# Mutating a minibinder against a FixG immunoglobulin-like domain

The target is a FixG C-terminal immunoglobulin-like domain-containing protein from unclassified Chloroflexota.

Target sequence, possibly one domain of the protein: MDPFSTEGSAGSWTVRWRITNESDRPIRLLAAQHPHSQFRTPETEIDREIAPGATADVALPVRFSESPGVVVENPFLILRFRENGDWRVLARVRVTAGKNGEPRAGDSVVQTMQKVGAAD

Starting binder: GKKLKKVTIKMTVNVDGELKEYYIDKFEIDEDTDMSDEKIDELIEEFKEFAEKNFDLTSKEGFQLSFVAFLQTKGYEFETTYDEDEGEPEVILL

Co-folded model of the target and the binder:
Amino acid sequence: MDPFSTEGSAGSWTVRWRITNESDRPIRLLAAQHPHSQFRTPETEIDREIAPGATADVALPVRFSESPGVVVENPFLILRFRENGDWRVLARVRVTAGKNGEPRAGDSVVQTMQKVGAAD
Amino acid sequence: GKKLKKVTIKMTVNVDGELKEYYIDKFEIDEDTDMSDEKIDELIEEFKEFAEKNFDLTSKEGFQLSFVAFLQTKGYEFETTYDEDEGEPEVILL
Repeated sequence: MDPFSTEGSAGSWTVRWRITNESDRPIRLLAAQHPHSQFRTPETEIDREIAPGATADVALPVRFSESPGVVVENPFLILRFRENGDWRVLARVRVTAGKNGEPRAGDSVVQTMQKVGAAD
Repeated sequence: GKKLKKVTIKMTVNVDGELKEYYIDKFEIDEDTDMSDEKIDELIEEFKEFAEKNFDLTSKEGFQLSFVAFLQTKGYEFETTYDEDEGEPEVILL
């Protein structure tokens, strides 16, 4: 998962992510969110099938209002997807405010997979 | 399937002038892990600070996500699943 563009102004931005299916099976991307209060996207429904080895571009609206140069250490990108059951990926990213206040996100360096259990 | 110690975390959060109580109820620690009661208390206090600083706690889901994110960020070893019906993670600290 890699950010590749940011547009917007005044604390309201659109961040585009490249999400690559590195498995050998299709996945269905169901939802995405940024839970961090300083880099915030409410859970957003996405209904995209991503073929094996393919990449999807996902645009998310982000609330981000930090002074240039400020670093937000613990934003997460959280994806829910379906591939033989439902899963969540919690991907830690690091965001720096650019010269114009735009959020600049780095690549994810740590990811946790969480199997979603069906009770009943 | 080793011996596990159950730990419950309670956190009270002010949401728009209203106090909400959130719980982590499915948190267990492998007893072979070197986690004294004091270290567990320190973990809980660090978690609460992390959650308030980094996460939107207006919903139970945001609170529950913050715990898994906290453990990942601090580099703990753990196993986790998500109980969709109760809206909470199950976590075993290793």

Every structure and every effect on binding described here is computed, not measured.

1. The first variant changes L to K at position 19, F to L at 27, T to S at 80 and E to D at 84. The modelled interface is about as good as before, so the starting design remains the running best. Positions 19 and 27 make no lasting contact with the target. S80 keeps a hydroxyl and its hydrogen bond to target Q114, but loses threonine's packing. The shorter D84 still forms a salt bridge with target R80, though a backbone hydrogen bond to target G117 disappears.

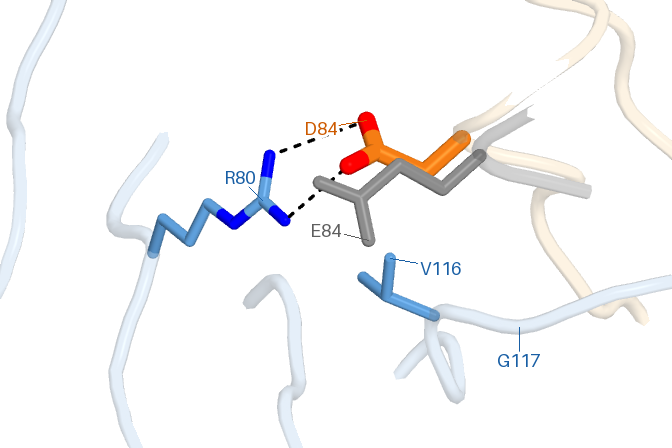
E to D at position 84 beside target R80, V116 and G117, with the old side chain gray, the new one orange and target residues blue. Dashes in these pictures mark polar contacts in a single prediction; the description keeps to bonds found in a majority of the models.

2. T to V at position 73 is computed to be favorable and becomes the running best. In the binder's second helix, threonine rested against target R92. Valine keeps that contact and adds target N74 and F76, while the backbone of binder T81 gains a hydrogen bond to target Q114. The mutation replaces a hydroxyl with a methyl group, which probably makes a better neighbor for the aromatic ring.

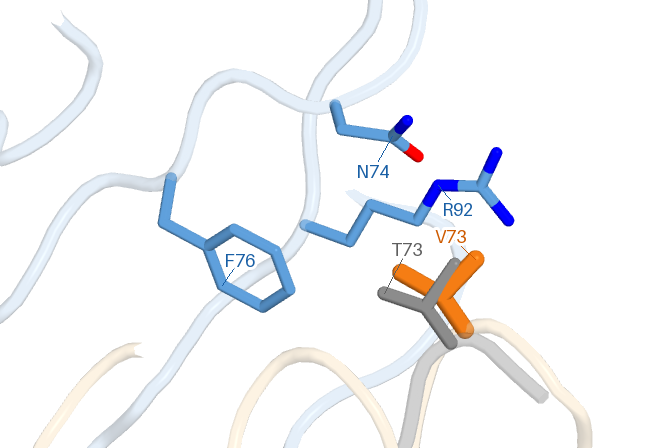
T to V at position 73, with target N74, F76 and R92.

3. D to E at position 85 is computed to be neutral and is not kept. Neither acid holds a contact with the target from this loop, so the extra length seems to offer nothing.

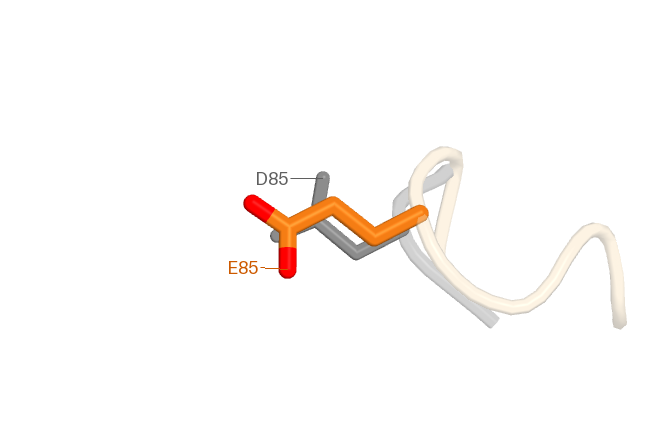
D to E at position 85, with no target residue near enough to draw.

4. With L to F at position 43, the modelled interface holds level and the running best stands. Neither side chain engages the target from this spot in the first helix. Binder L65 picks up a contact with target P35, to no evident benefit.

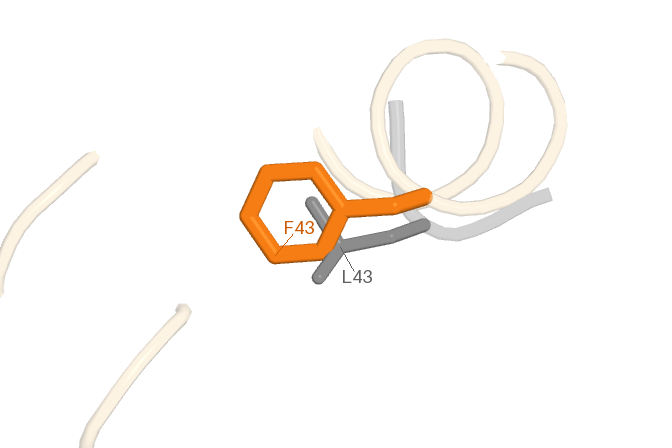
L to F at position 43, with no target residue in range.

5. F to W at position 55 makes little computed difference and is set aside. The loop phenylalanine lies against target P35 and F76, and tryptophan also reaches target I78. This nonpolar patch appears to accept a larger ring without rewarding it.

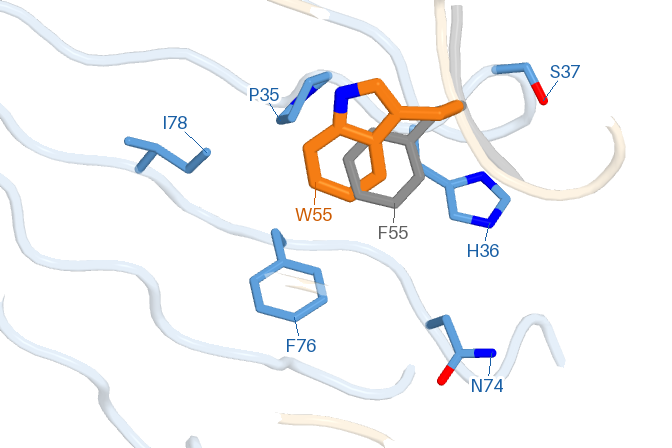
F to W at position 55, with target residues including P35, F76 and I78.

6. This variant combines F to M at position 50, A to T at 69, Q to I at 72 and Y to I at 82. The modelled interface deteriorates sharply, and the variant is dropped. The binder can no longer be placed reliably, leaving only the old contacts as clues. Binder F50 touched target N74, A69 sat against target F76, and Y82 lay along target R88, Q114 and V116. Binder Q72 hydrogen-bonded to target T112 and the backbone of target L90, which isoleucine's side chain cannot do. That is a plausible cost, but any of the four mutations could contribute.

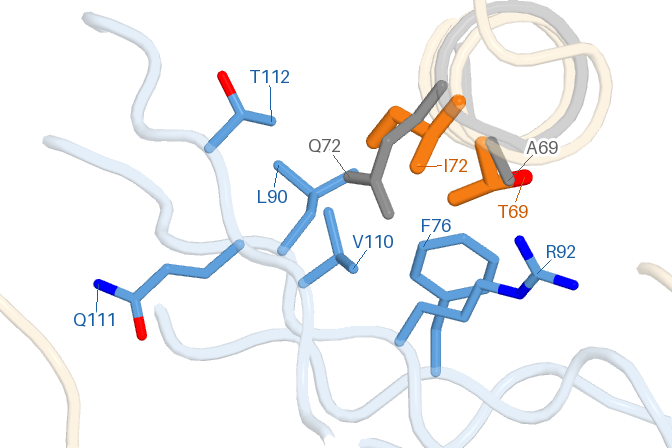
Q to I at position 72 and A to T at 69, with target residues including F76, L90, V110 and T112.

7. Y to Q at position 82 is computed to be roughly neutral, and tyrosine stays. Glutamine trades the ring's packing for a hydrogen bond to target R88 and preserves the backbone hydrogen bonds to target K115 and G117. Nearby, binder E84 loses its contacts with target R80 and V116. At this strand position, backbone pairing may matter more than the ring.

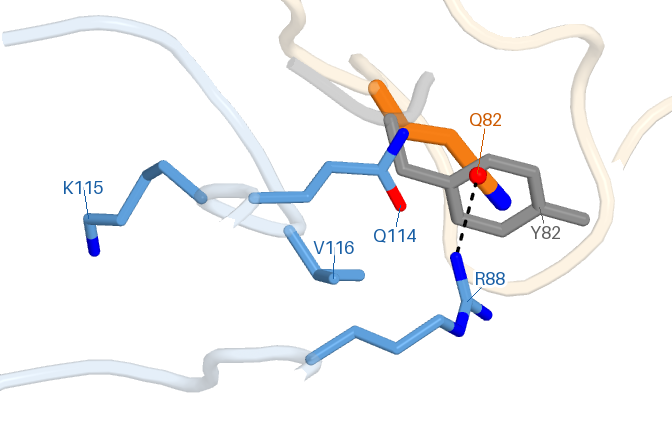
Y to Q at position 82, with target R88, Q114, K115 and V116.

8. Next come D to S at position 56, L to E at 65, T to I at 81 and E to D at 84. The set is computed to be strongly unfavorable and is discarded, with no dependable binding arrangement predicted. Serine cannot reproduce the salt bridge from binder D56 to target R40, and glutamate puts a charge where L65 met the nonpolar target I78. Either could hurt, though neither is tested alone. Binder T81 had bonded to target Q114 through its backbone, and D84 was tolerated in the first variant.

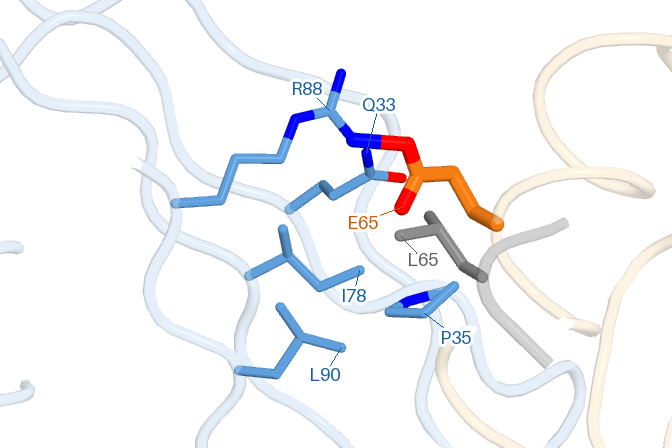
L to E at position 65, with target residues including I78, R88 and L90.

9. With G to L at position 62, the modelled interface improves, giving a new running best. Glycine made no lasting contact from the second helix, whereas leucine reaches target P35. Binder D56 also gains contact with target S37, although some contacts go, including that of binder F55 with target F76. The benefit may come from covering the proline, or from leucine's greater preference for a helix.

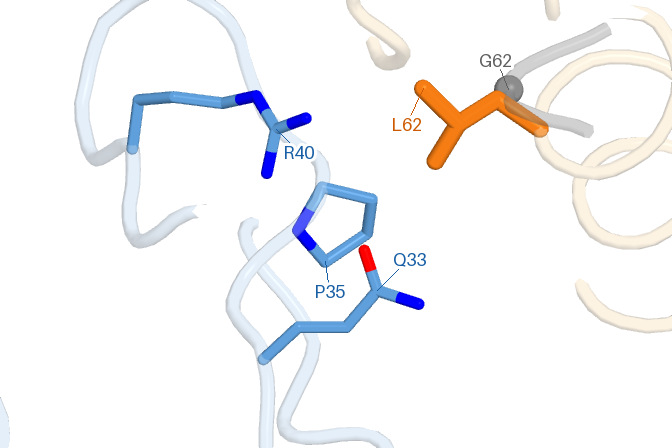
G to L at position 62, with target Q33, P35 and R40.

10. K to E at position 39 leaves the modelled interface essentially unchanged and is not adopted. Neither residue engages the target from the first helix, which may be why reversing the charge matters so little.

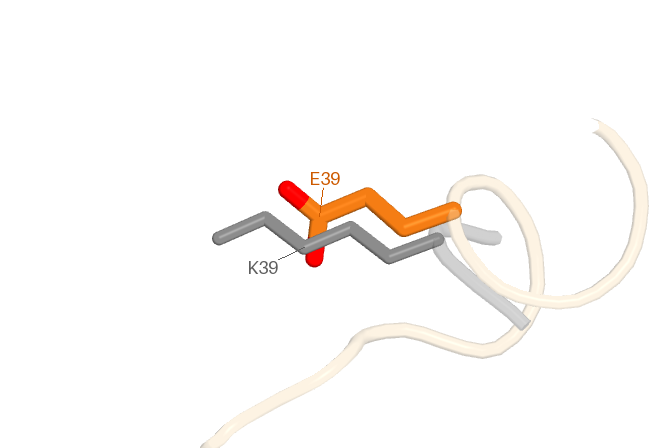
K to E at position 39, with no target residue close enough to show.

11. This variant changes F to L at position 55, E to I at 61, L to F at 65 and Y to F at 82. It is computed to be highly unfavorable, and the running best stands. Previously, binder F55 touched target P35, while E61, L65 and Y82 gathered around target R88. Isoleucine removes the charge behind E61's salt bridge to that arginine, and phenylalanine at 65 might crowd target I78. The new placement is too uncertain to check either idea.

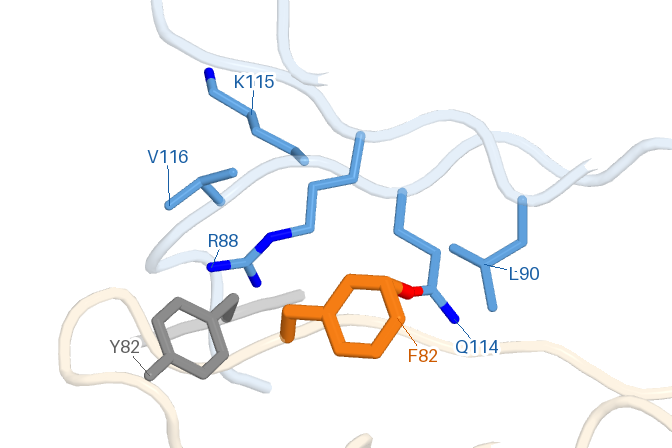
Y to F at position 82, with target residues including R88, Q114 and V116.

12. N to S at position 54, D to H at 56, A to Y at 69 and D to M at 85 arrive together. The modelled interface deteriorates severely, with no trustworthy placement of the binder, and none is kept. Binder N54 had touched target H36 and N74, and D85 had touched target A118. Histidine at 56 removes an acid paired with target R40, while tyrosine may not fit where A69 met target F76. The individual effects cannot be separated.

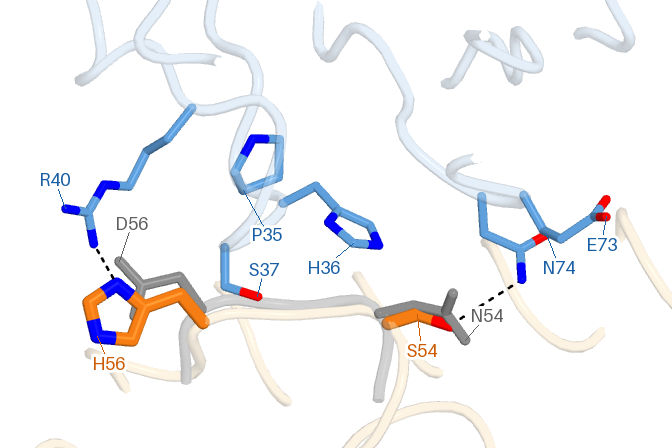
D to H at position 56 and N to S at 54, with target residues including H36, S37, R40 and N74.

13. The next mutations are E to K at position 28, D to E at 32, T to D at 58 and D to E at 85. The combination is computed to be favorable, and all four enter the running best. Loop residue 58, previously without a stable contact, now joins binder D56 in pairing with the positive charge of target R40. The other three new residues make no lasting target contact, so this salt bridge is an appealing explanation, though no variant isolates it. Elsewhere, binder F55 regains target F76, and L62 slips away from target P35.

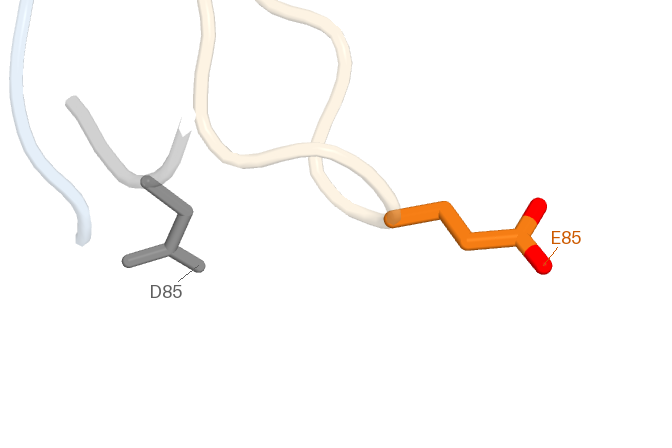
D to E at position 85, with the old binder overlaid on the new pose and no target residue near enough to draw.

14. E to Q at position 84 is computed to be unfavorable, so glutamate stays. In the running best, this loop residue forms a salt bridge with target K115. Glutamine is similar in size but uncharged, and rests against target V116 instead. Binder N54 also loses backbone hydrogen bonds to target H36 and S37. A negative charge seems useful here, consistent with the first variant's tolerance of aspartate.

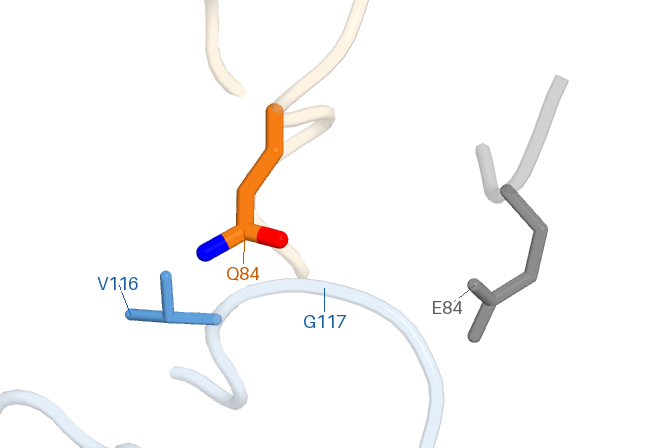
E to Q at position 84 near target V116 and G117, with the old binder overlaid on the new pose.

15. This variant makes L to G at position 62, Q to L at 72, V to T at 73 and P to A at 89. The modelled interface deteriorates greatly, and the set is dropped. L72 lies against target V110, Q111 and T112 but lacks glutamine's hydrogen bonds. Binder positions 55, 72 and 73 all lose target F76. G62 gives up leucine's glancing contacts, and A89 only grazes target Q114. Undoing two earlier gains while losing those hydrogen bonds could explain the decline.

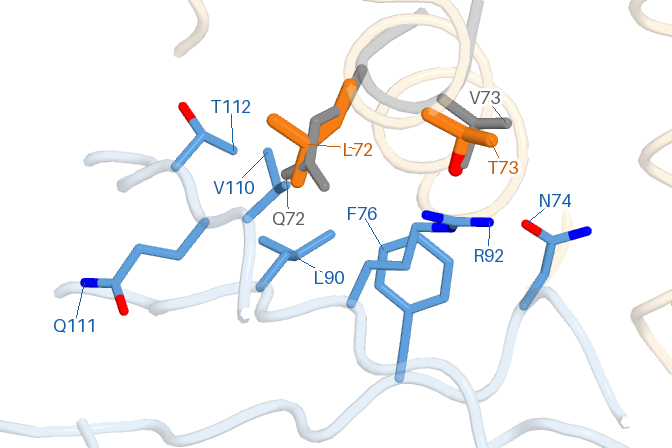
Q to L at position 72 and V to T at 73, with target residues including F76, L90, R92 and T112.

16. K to L at position 53 has no clear computed effect and is left out. Both side chains merely brush target H36 and S37 from the first helix, so leucine probably finds little surface to bury.

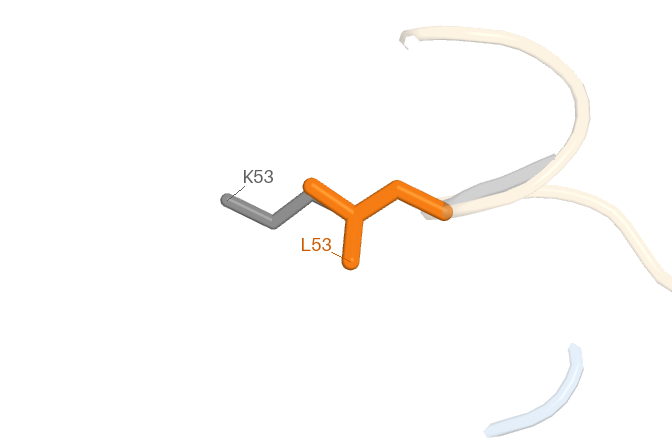
K to L at position 53, with no target residue close enough to draw.

17. With P to A at position 89 alone, the modelled interface improves, and the mutation is kept. Proline pressed against target Q114 from the binder's fifth strand, whereas alanine hardly reaches it. Binder T80 exchanges a hydrogen bond to the backbone of target M113 for one to Q114, and Y82 regains target R88. The smaller residue may let the neighboring strand settle, though similar contacts returned in variants 14 and 15, so they do not fully explain the gain. Variant 15 also contained this mutation, showing how a group can hide a useful change.

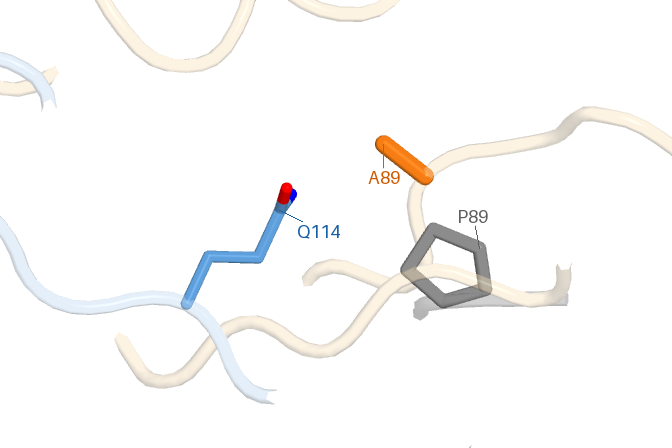
P to A at position 89 beside target Q114, with the old binder overlaid on the new pose.

Variant 17 is the best design overall, with a confidently predicted interface that is computed to be far more favorable than the starting one. It carries E to K at position 28, D to E at 32, T to D at 58, G to L at 62, T to V at 73, D to E at 85 and P to A at 89.

Final binder: GKKLKKVTIKMTVNVDGELKEYYIDKFKIDEETDMSDEKIDELIEEFKEFAEKNFDLDSKELFQLSFVAFLQVKGYEFETTYDEEEGEAEVILL

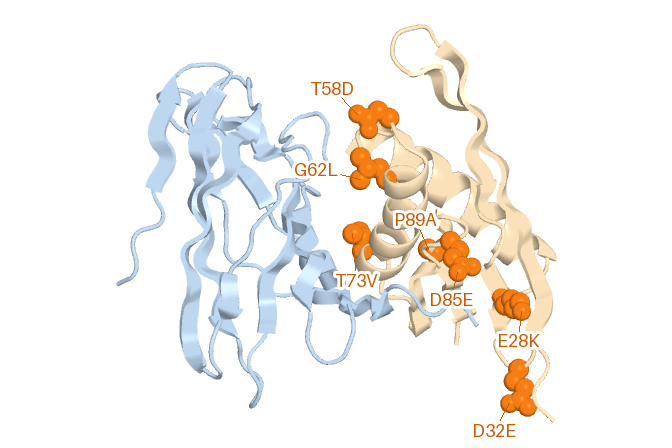
The final complex, with the target pale blue, the binder pale orange and side chains that differ from the start as orange spheres.

The predictions favor a binder that covers the target's nonpolar P35, F76, I78 and L90, using an aromatic residue at 55 and aliphatic ones at 65, 68, 69 and 73. Valine is preferred to threonine at 73, and leucine to glycine at 62. Within this patch, binder Q72 supplies hydrogen bonds to target T112 and the L90 backbone.

Around it, the models favor acids facing the target's basic residues: binder D56 and D58 at target R40, E61 at target R88, and E84 at target R80 or K115. Binder position 80 offers a hydroxyl to target Q114, position 82 pairs with the target backbone as either tyrosine or glutamine, and alanine is preferred to proline at 89.

The predictions argue against neutralizing binder position 84. More tentatively, since these mutations came in groups, they disfavor a nonpolar residue at 72, losing the acid at 56 or 61, charge or extra bulk at 65, and enlarging A69.